The target is a bacterial protein containing a polymerase nucleotidyl transferase domain. Its site combines a helix near the N-terminus with a strand near the C-terminus, and the binder is a nanobody.

Target sequence: MILQARPMDTIHLPSRDALTELCRRWRIRELSVFGSVARGASRMDSDVDLLVTFDPDAPWSTLDIVDLRQELASLFGRNVDLVEEKAIRNPYRKASILRDKSVLYAA

Starting nanobody: AVQLQASGGGFVQPGGSLRLSCAASGFVFIYVDMGWFRQAPGKEREFVSYISAGEGRTYYEDSVKGRFTISRDNSKNTVYLQMNSLRAEDTATYYCAASLRDPRDPNALDYWGQGTQVTVSS

All structures and changes in binding are computed predictions, unconfirmed by measurement. Numbering runs sequentially along each chain, without an antibody scheme. Substitutions are always in the binder, and each candidate is compared with the template, the best design so far.

## Candidate 1

Problem: What does L100A+R101D do in CDR3?

Solution: It gives a poorer predicted binder. Binder L100 originally rests against target V103, L104 and Y105, while R101 hydrogen-bonds to the backbone of target A107. The candidate cannot be placed reliably, so losing these contacts is only a possible cause.

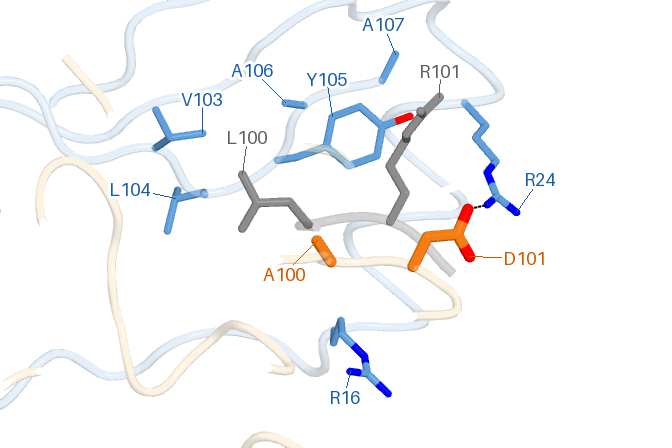
L100A+R101D near target V103 to A107, with old side chains gray, new ones orange and target residues blue. Here and below, any dashes link polar atoms that lie close in one sampled model; the discussion ignores those that don't recur across predictions.

## Candidate 2

Problem: How does F27S+S99D fare?

Solution: Predicted binding is poorer. In the template, CDR1's F27 lies against target V103, and CDR3's S99 grazes target R16. Serine may sacrifice hydrophobic contact, but the new arrangement is uncertain.

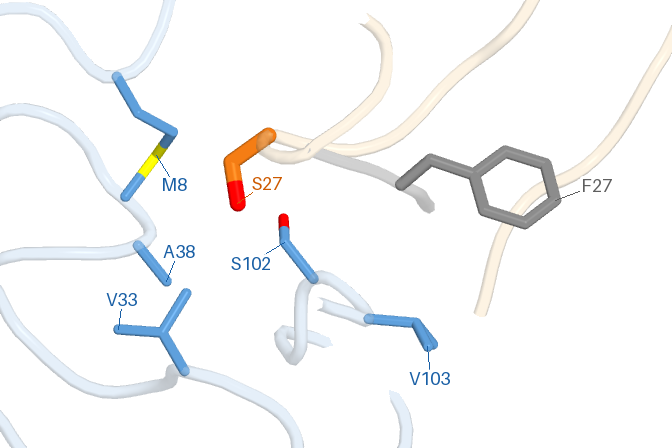
F27S overlaid on the template's pose, near target S102 and V103.

## Candidate 3

Problem: What follows from R101L+P103Y?

Solution: This is a poorer predicted binder, with no dependable model. Leucine's side chain cannot hydrogen-bond to target A107, and tyrosine replaces a rigid proline that skims target R16. Either could matter.

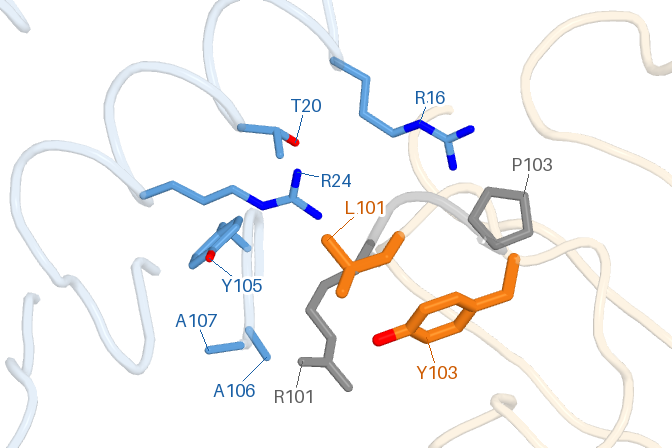
R101L+P103Y near target R16, R24 and A107.

## Candidate 4

Problem: How does G26A+Y111F compare?

Solution: The pair makes a poorer predicted binder. Binder G26 shares a backbone hydrogen bond with target V103, and Y111 leans on target A106. An added methyl or missing hydroxyl might disturb them, though no reliable structure shows how.

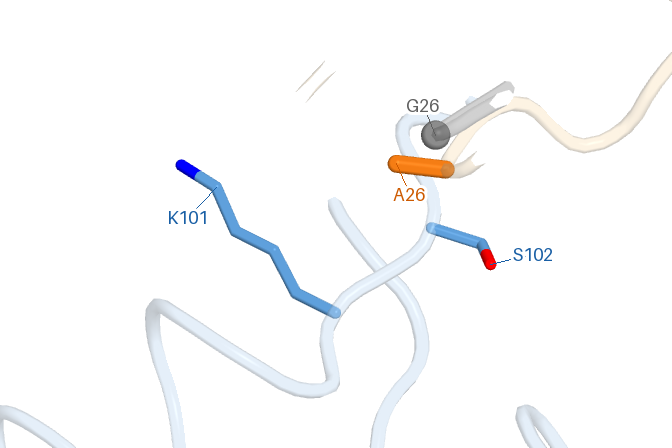
G26A beside target K101 and S102.

## Candidate 5

Problem: What happens with Y31E+D105E?

Solution: The candidate is a poorer predicted binder, of uncertain placement. CDR1's Y31 nestles among target L13, R16, L19 and L104, while binder D105 forms a salt bridge with target R24. Charged glutamate probably suits that leucine-rich patch badly.

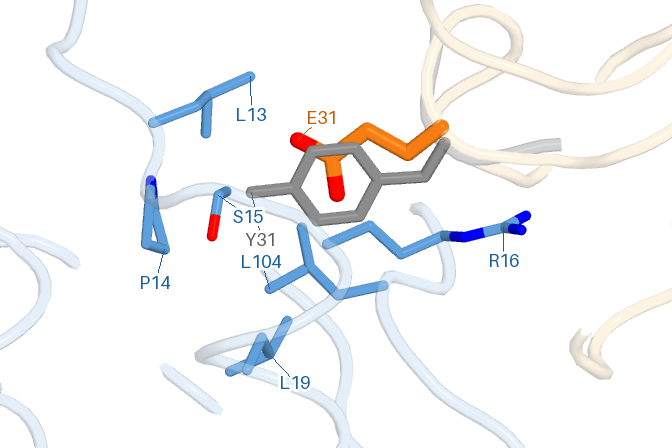
Y31E overlaid on the template's pose, among target L13, R16, L19 and L104.

## Candidate 6

Problem: Where does L100I+D102S lead?

Solution: Predicted binding is about unchanged, and the template stays. Isoleucine keeps leucine's strand contacts and adds target A106, while serine gives up a marginal contact with target R24. The hydrophobic swap appears tolerated.

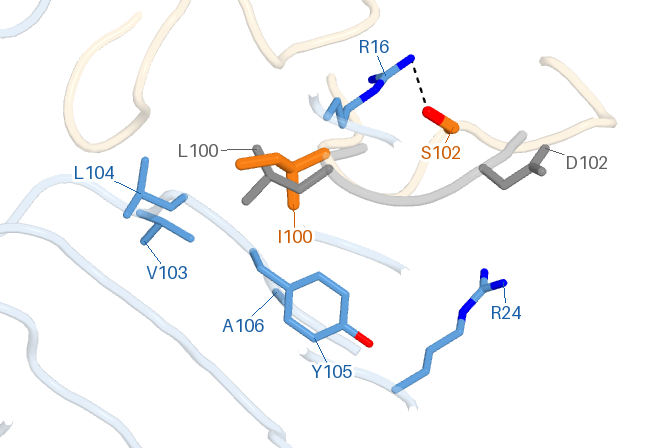
L100I+D102S near target R24 and V103 to A106.

## Candidate 7

Problem: What is the effect of G54D+R101D?

Solution: It yields a comparable predicted binder, which is not kept. Position 54 in CDR2 makes no lasting contact either way. Binder position 101 trades target A107 for a salt bridge with target R24, perhaps an even exchange.

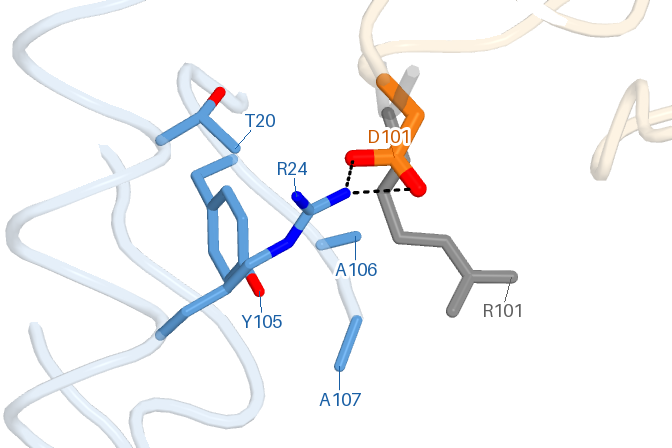
R101D near target R24 and A107.

## Candidate 8

Problem: How does Y31W+R101D turn out?

Solution: A poorer predicted binder results, without a trustworthy pose. Binder Y31 hydrogen-bonds to the backbone of target P14, and tryptophan is bulkier and lacks its hydroxyl. Since candidate 7 tolerates R101D, Y31W is the likelier cause.

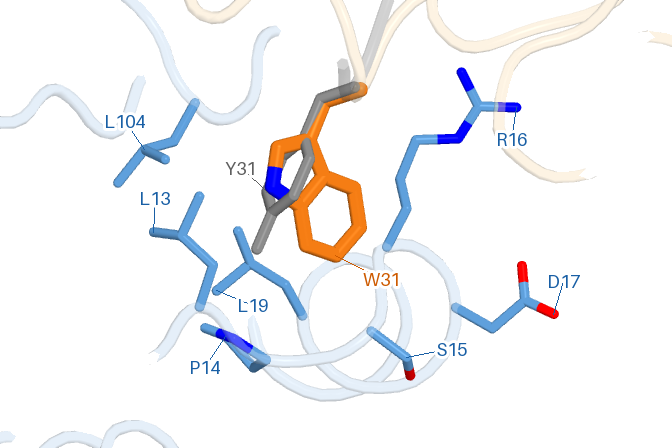
Y31W overlaid on the template's pose, near target P14, R16 and L19.

## Candidate 9

Problem: What does Y31G+L100I bring?

Solution: It is a poorer predicted binder. Its contacts are uncertain, but candidate 6 tolerates L100I, so suspicion falls on glycine, which removes the ring covering the target's leucines.

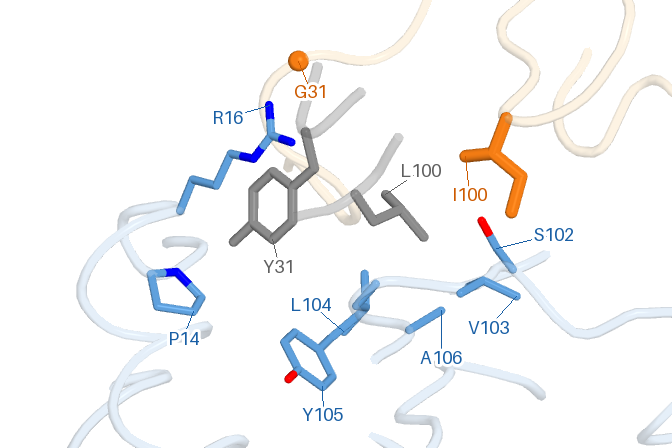
Y31G+L100I near target P14, R16 and L104.

## Candidate 10

Problem: How does L100V+R101D perform?

Solution: Binding is predicted to be poorer, and no clear pose emerges. As in candidate 1, shortening the leucine while replacing the arginine may loosen CDR3's hold on target V103 to A107.

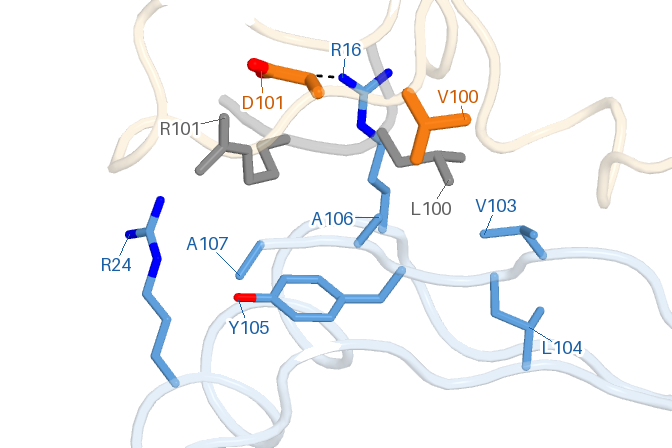
L100V+R101D near target R24 and V103 to A107.

## Candidate 11

Problem: What comes of Y31W+L100E?

Solution: Together they make a poorer predicted binder. Both original residues touch target L104. Extra bulk and charge could disrupt this hydrophobic area, although the new geometry is unresolved.

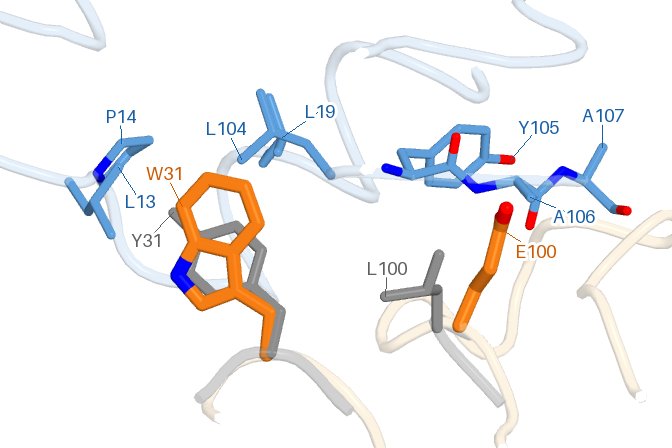
Y31W+L100E overlaid on the template's pose, near target L19, L104 and Y105.

## Candidate 12

Problem: How does R101D+D110N fare?

Solution: It is a better predicted binder and becomes the template. Binder D101 gives up target A107 but forms a salt bridge with target R24 and hydrogen bonds with target R16 and Y105. Binder N110 hydrogen-bonds to the backbone of A107, which aspartate only brushed. It may thus replace the bond that arginine supplied, though neither substitution is tested alone.

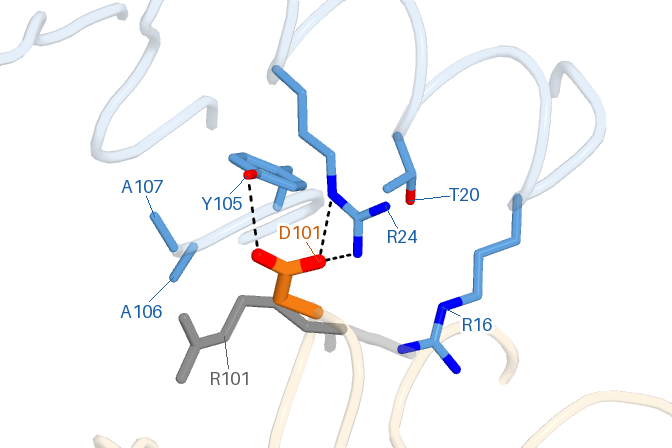
R101D near target R16, R24, Y105 and A107.

## Candidate 13

Problem: What does L100A+D102P do?

Solution: The result is a better predicted binder, and both substitutions carry forward. Alanine loses target V103 and L104, keeps Y105 and gains a backbone-to-backbone hydrogen bond with A106. Where D102 hardly reached target R24, proline accepts a backbone hydrogen bond from it and rests on target R16. A small residue in a stiffer loop may let the backbone settle closer.

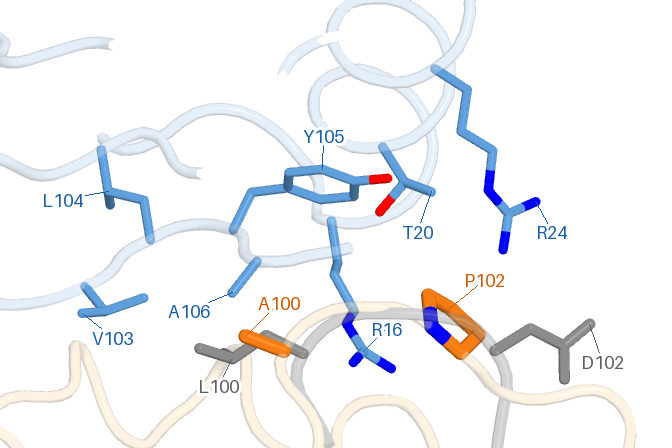
L100A+D102P near target R16, R24, Y105 and A106.

## Candidate 14

Problem: Where does P103D+D105P lead?

Solution: To a better predicted binder, the new template. Neither outgoing residue holds the target consistently by now. Binder D103 adds a salt bridge with target R24, while P105 makes no stable contact and may shape the loop. The charge pairing plausibly outweighs losses elsewhere, including binder D101's hydrogen bond to target Y105.

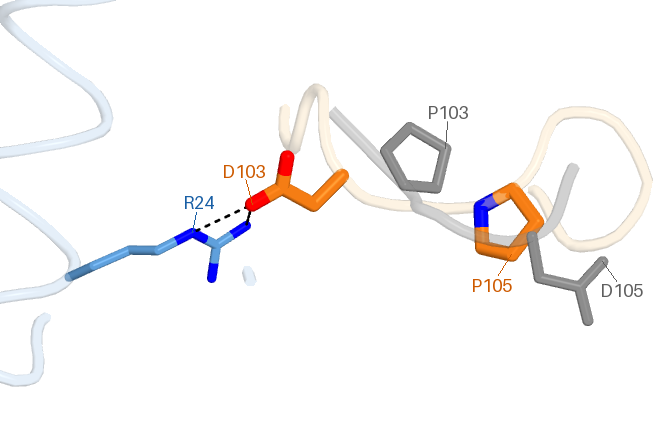
P103D+D105P near target R24.

## Candidate 15

Problem: What happens with D101F+D103R?

Solution: This is a far poorer predicted binder. Both salt bridges to target R24 disappear. Phenylalanine lies against target R24 and Y105, while the new arginine finds no steady partner. Packing apparently cannot make up for the acids beside this positive residue.

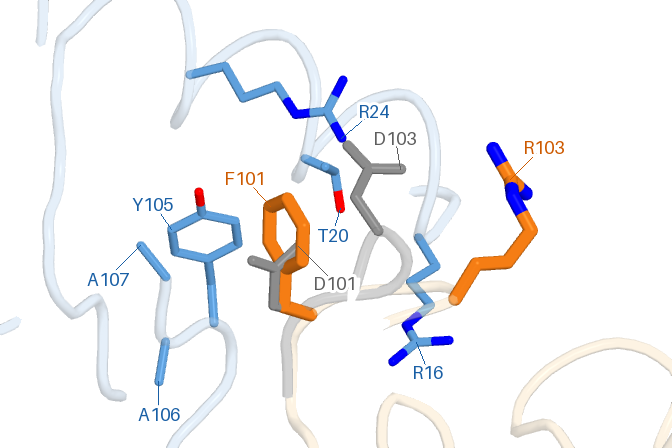
D101F+D103R near target R24 and Y105.

## Candidate 16

Problem: How does F27D+Y111W compare?

Solution: Predicted binding is far poorer, and the complex cannot be modelled reliably. The template's rings touch target V103 and A106, respectively. Aspartate may be too polar for the first, or tryptophan too large for the second.

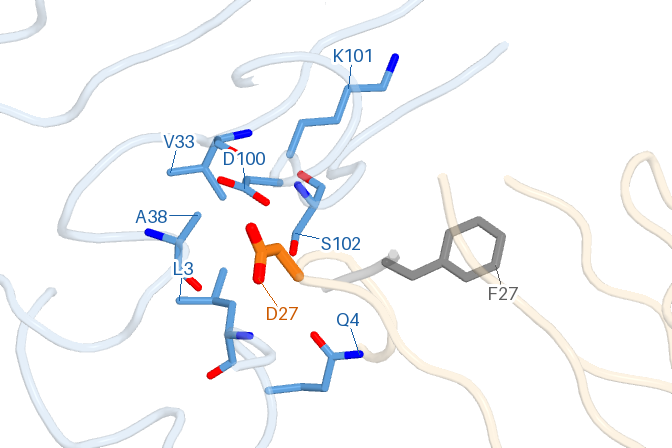
F27D overlaid on the template's pose, near target V33, K101 and S102.

## Candidate 17

Problem: What follows from A100L+D101Q?

Solution: The pair makes a far poorer predicted binder. Leucine regains target V103 and L104 but loses the backbone bond to A106. Glutamine hydrogen-bonds to target R24 in place of a salt bridge, and binder F27 leaves target V103. New hydrogen bonds to target A106 and A107 seem not to compensate.

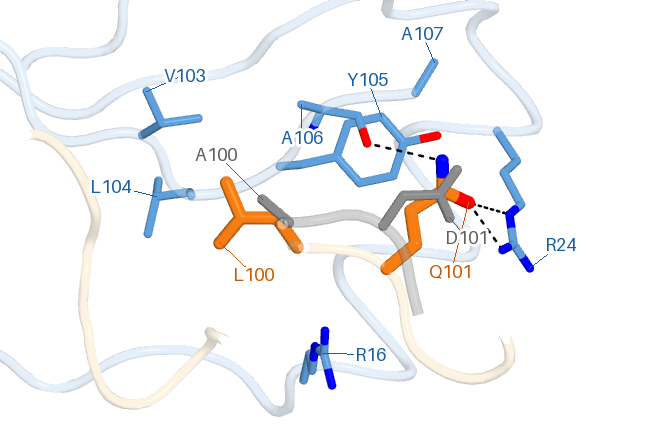
A100L+D101Q near target R24 and V103 to A107.

## Candidate 18

Problem: How does A100V+D103Y turn out?

Solution: It is a poorer predicted binder. Valine touches target L104 to A106 without alanine's backbone bond, and tyrosine touches target R24 without a salt bridge. Binder F27 again loses target V103. Added bulk appears to be worth less than these interactions.

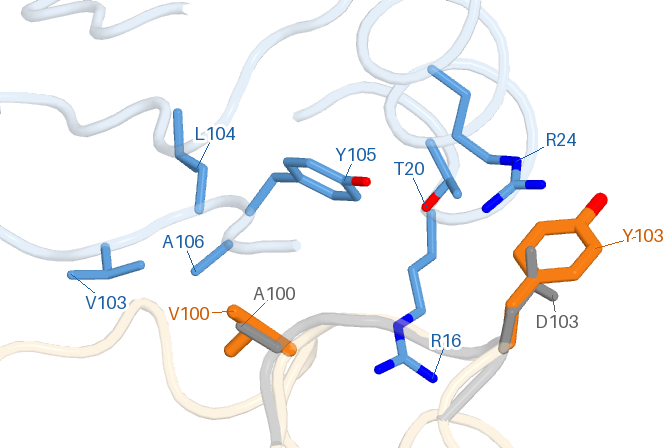
A100V+D103Y near target R24, Y105 and A106.

## Candidate 19

Problem: What is the effect of D101T+P102K?

Solution: A poorer predicted binder emerges. Threonine hydrogen-bonds to the backbone of target A106 and A107, while lysine keeps target R16, leaves T20 and pairs with D17. However, binder positions 101 and 103 both lose their salt bridges to target R24, probably the greater cost.

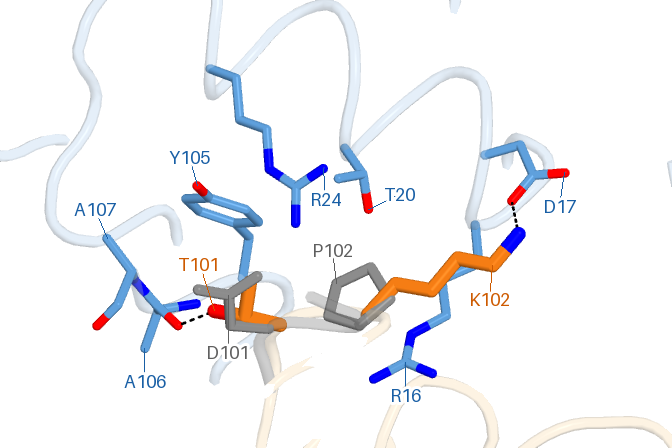
D101T+P102K near target D17, R24, A106 and A107.

## What the target wants

The best design is candidate 14, which carries L100A+R101D+D102P+P103D+D105P+D110N. It is a far better predicted binder than the start, with an interface modelled at moderate confidence.

Final sequence: AVQLQASGGGFVQPGGSLRLSCAASGFVFIYVDMGWFRQAPGKEREFVSYISAGEGRTYYEDSVKGRFTISRDNSKNTVYLQMNSLRAEDTATYYCAASADPDRPPNALNYWGQGTQVTVSS

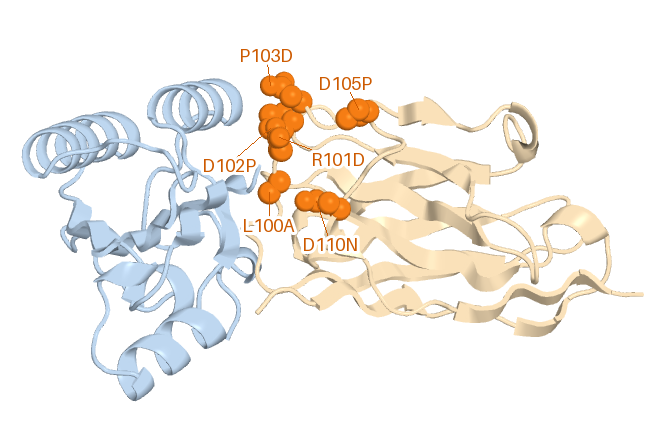
The final complex, with the target pale blue, the binder pale orange and side chains that differ from the start as orange spheres.

At the target's helix, the predictions favor acids facing its arginines: binder D101 and D103 for target R24, and binder D33, never varied, for target R16. Binder P102 rests on target R16 and T20, while binder Y31 supplies a ring for the leucine patch and a hydrogen bond to target P14.

Along the strand, they favor backbone pairing, from binder G26 and V28 to target V103 and from binder A100 to target A106, flanked by the binder's aromatic F27 and Y111. Alanine's benefit seems to depend on the surrounding loop, as candidates 1 and 13 suggest.

The predictions disfavor replacing binder Y31, making F27 polar, enlarging A100 in the final loop or removing the acids facing target R24. Because every substitution comes paired with another, these single-position preferences remain inferences.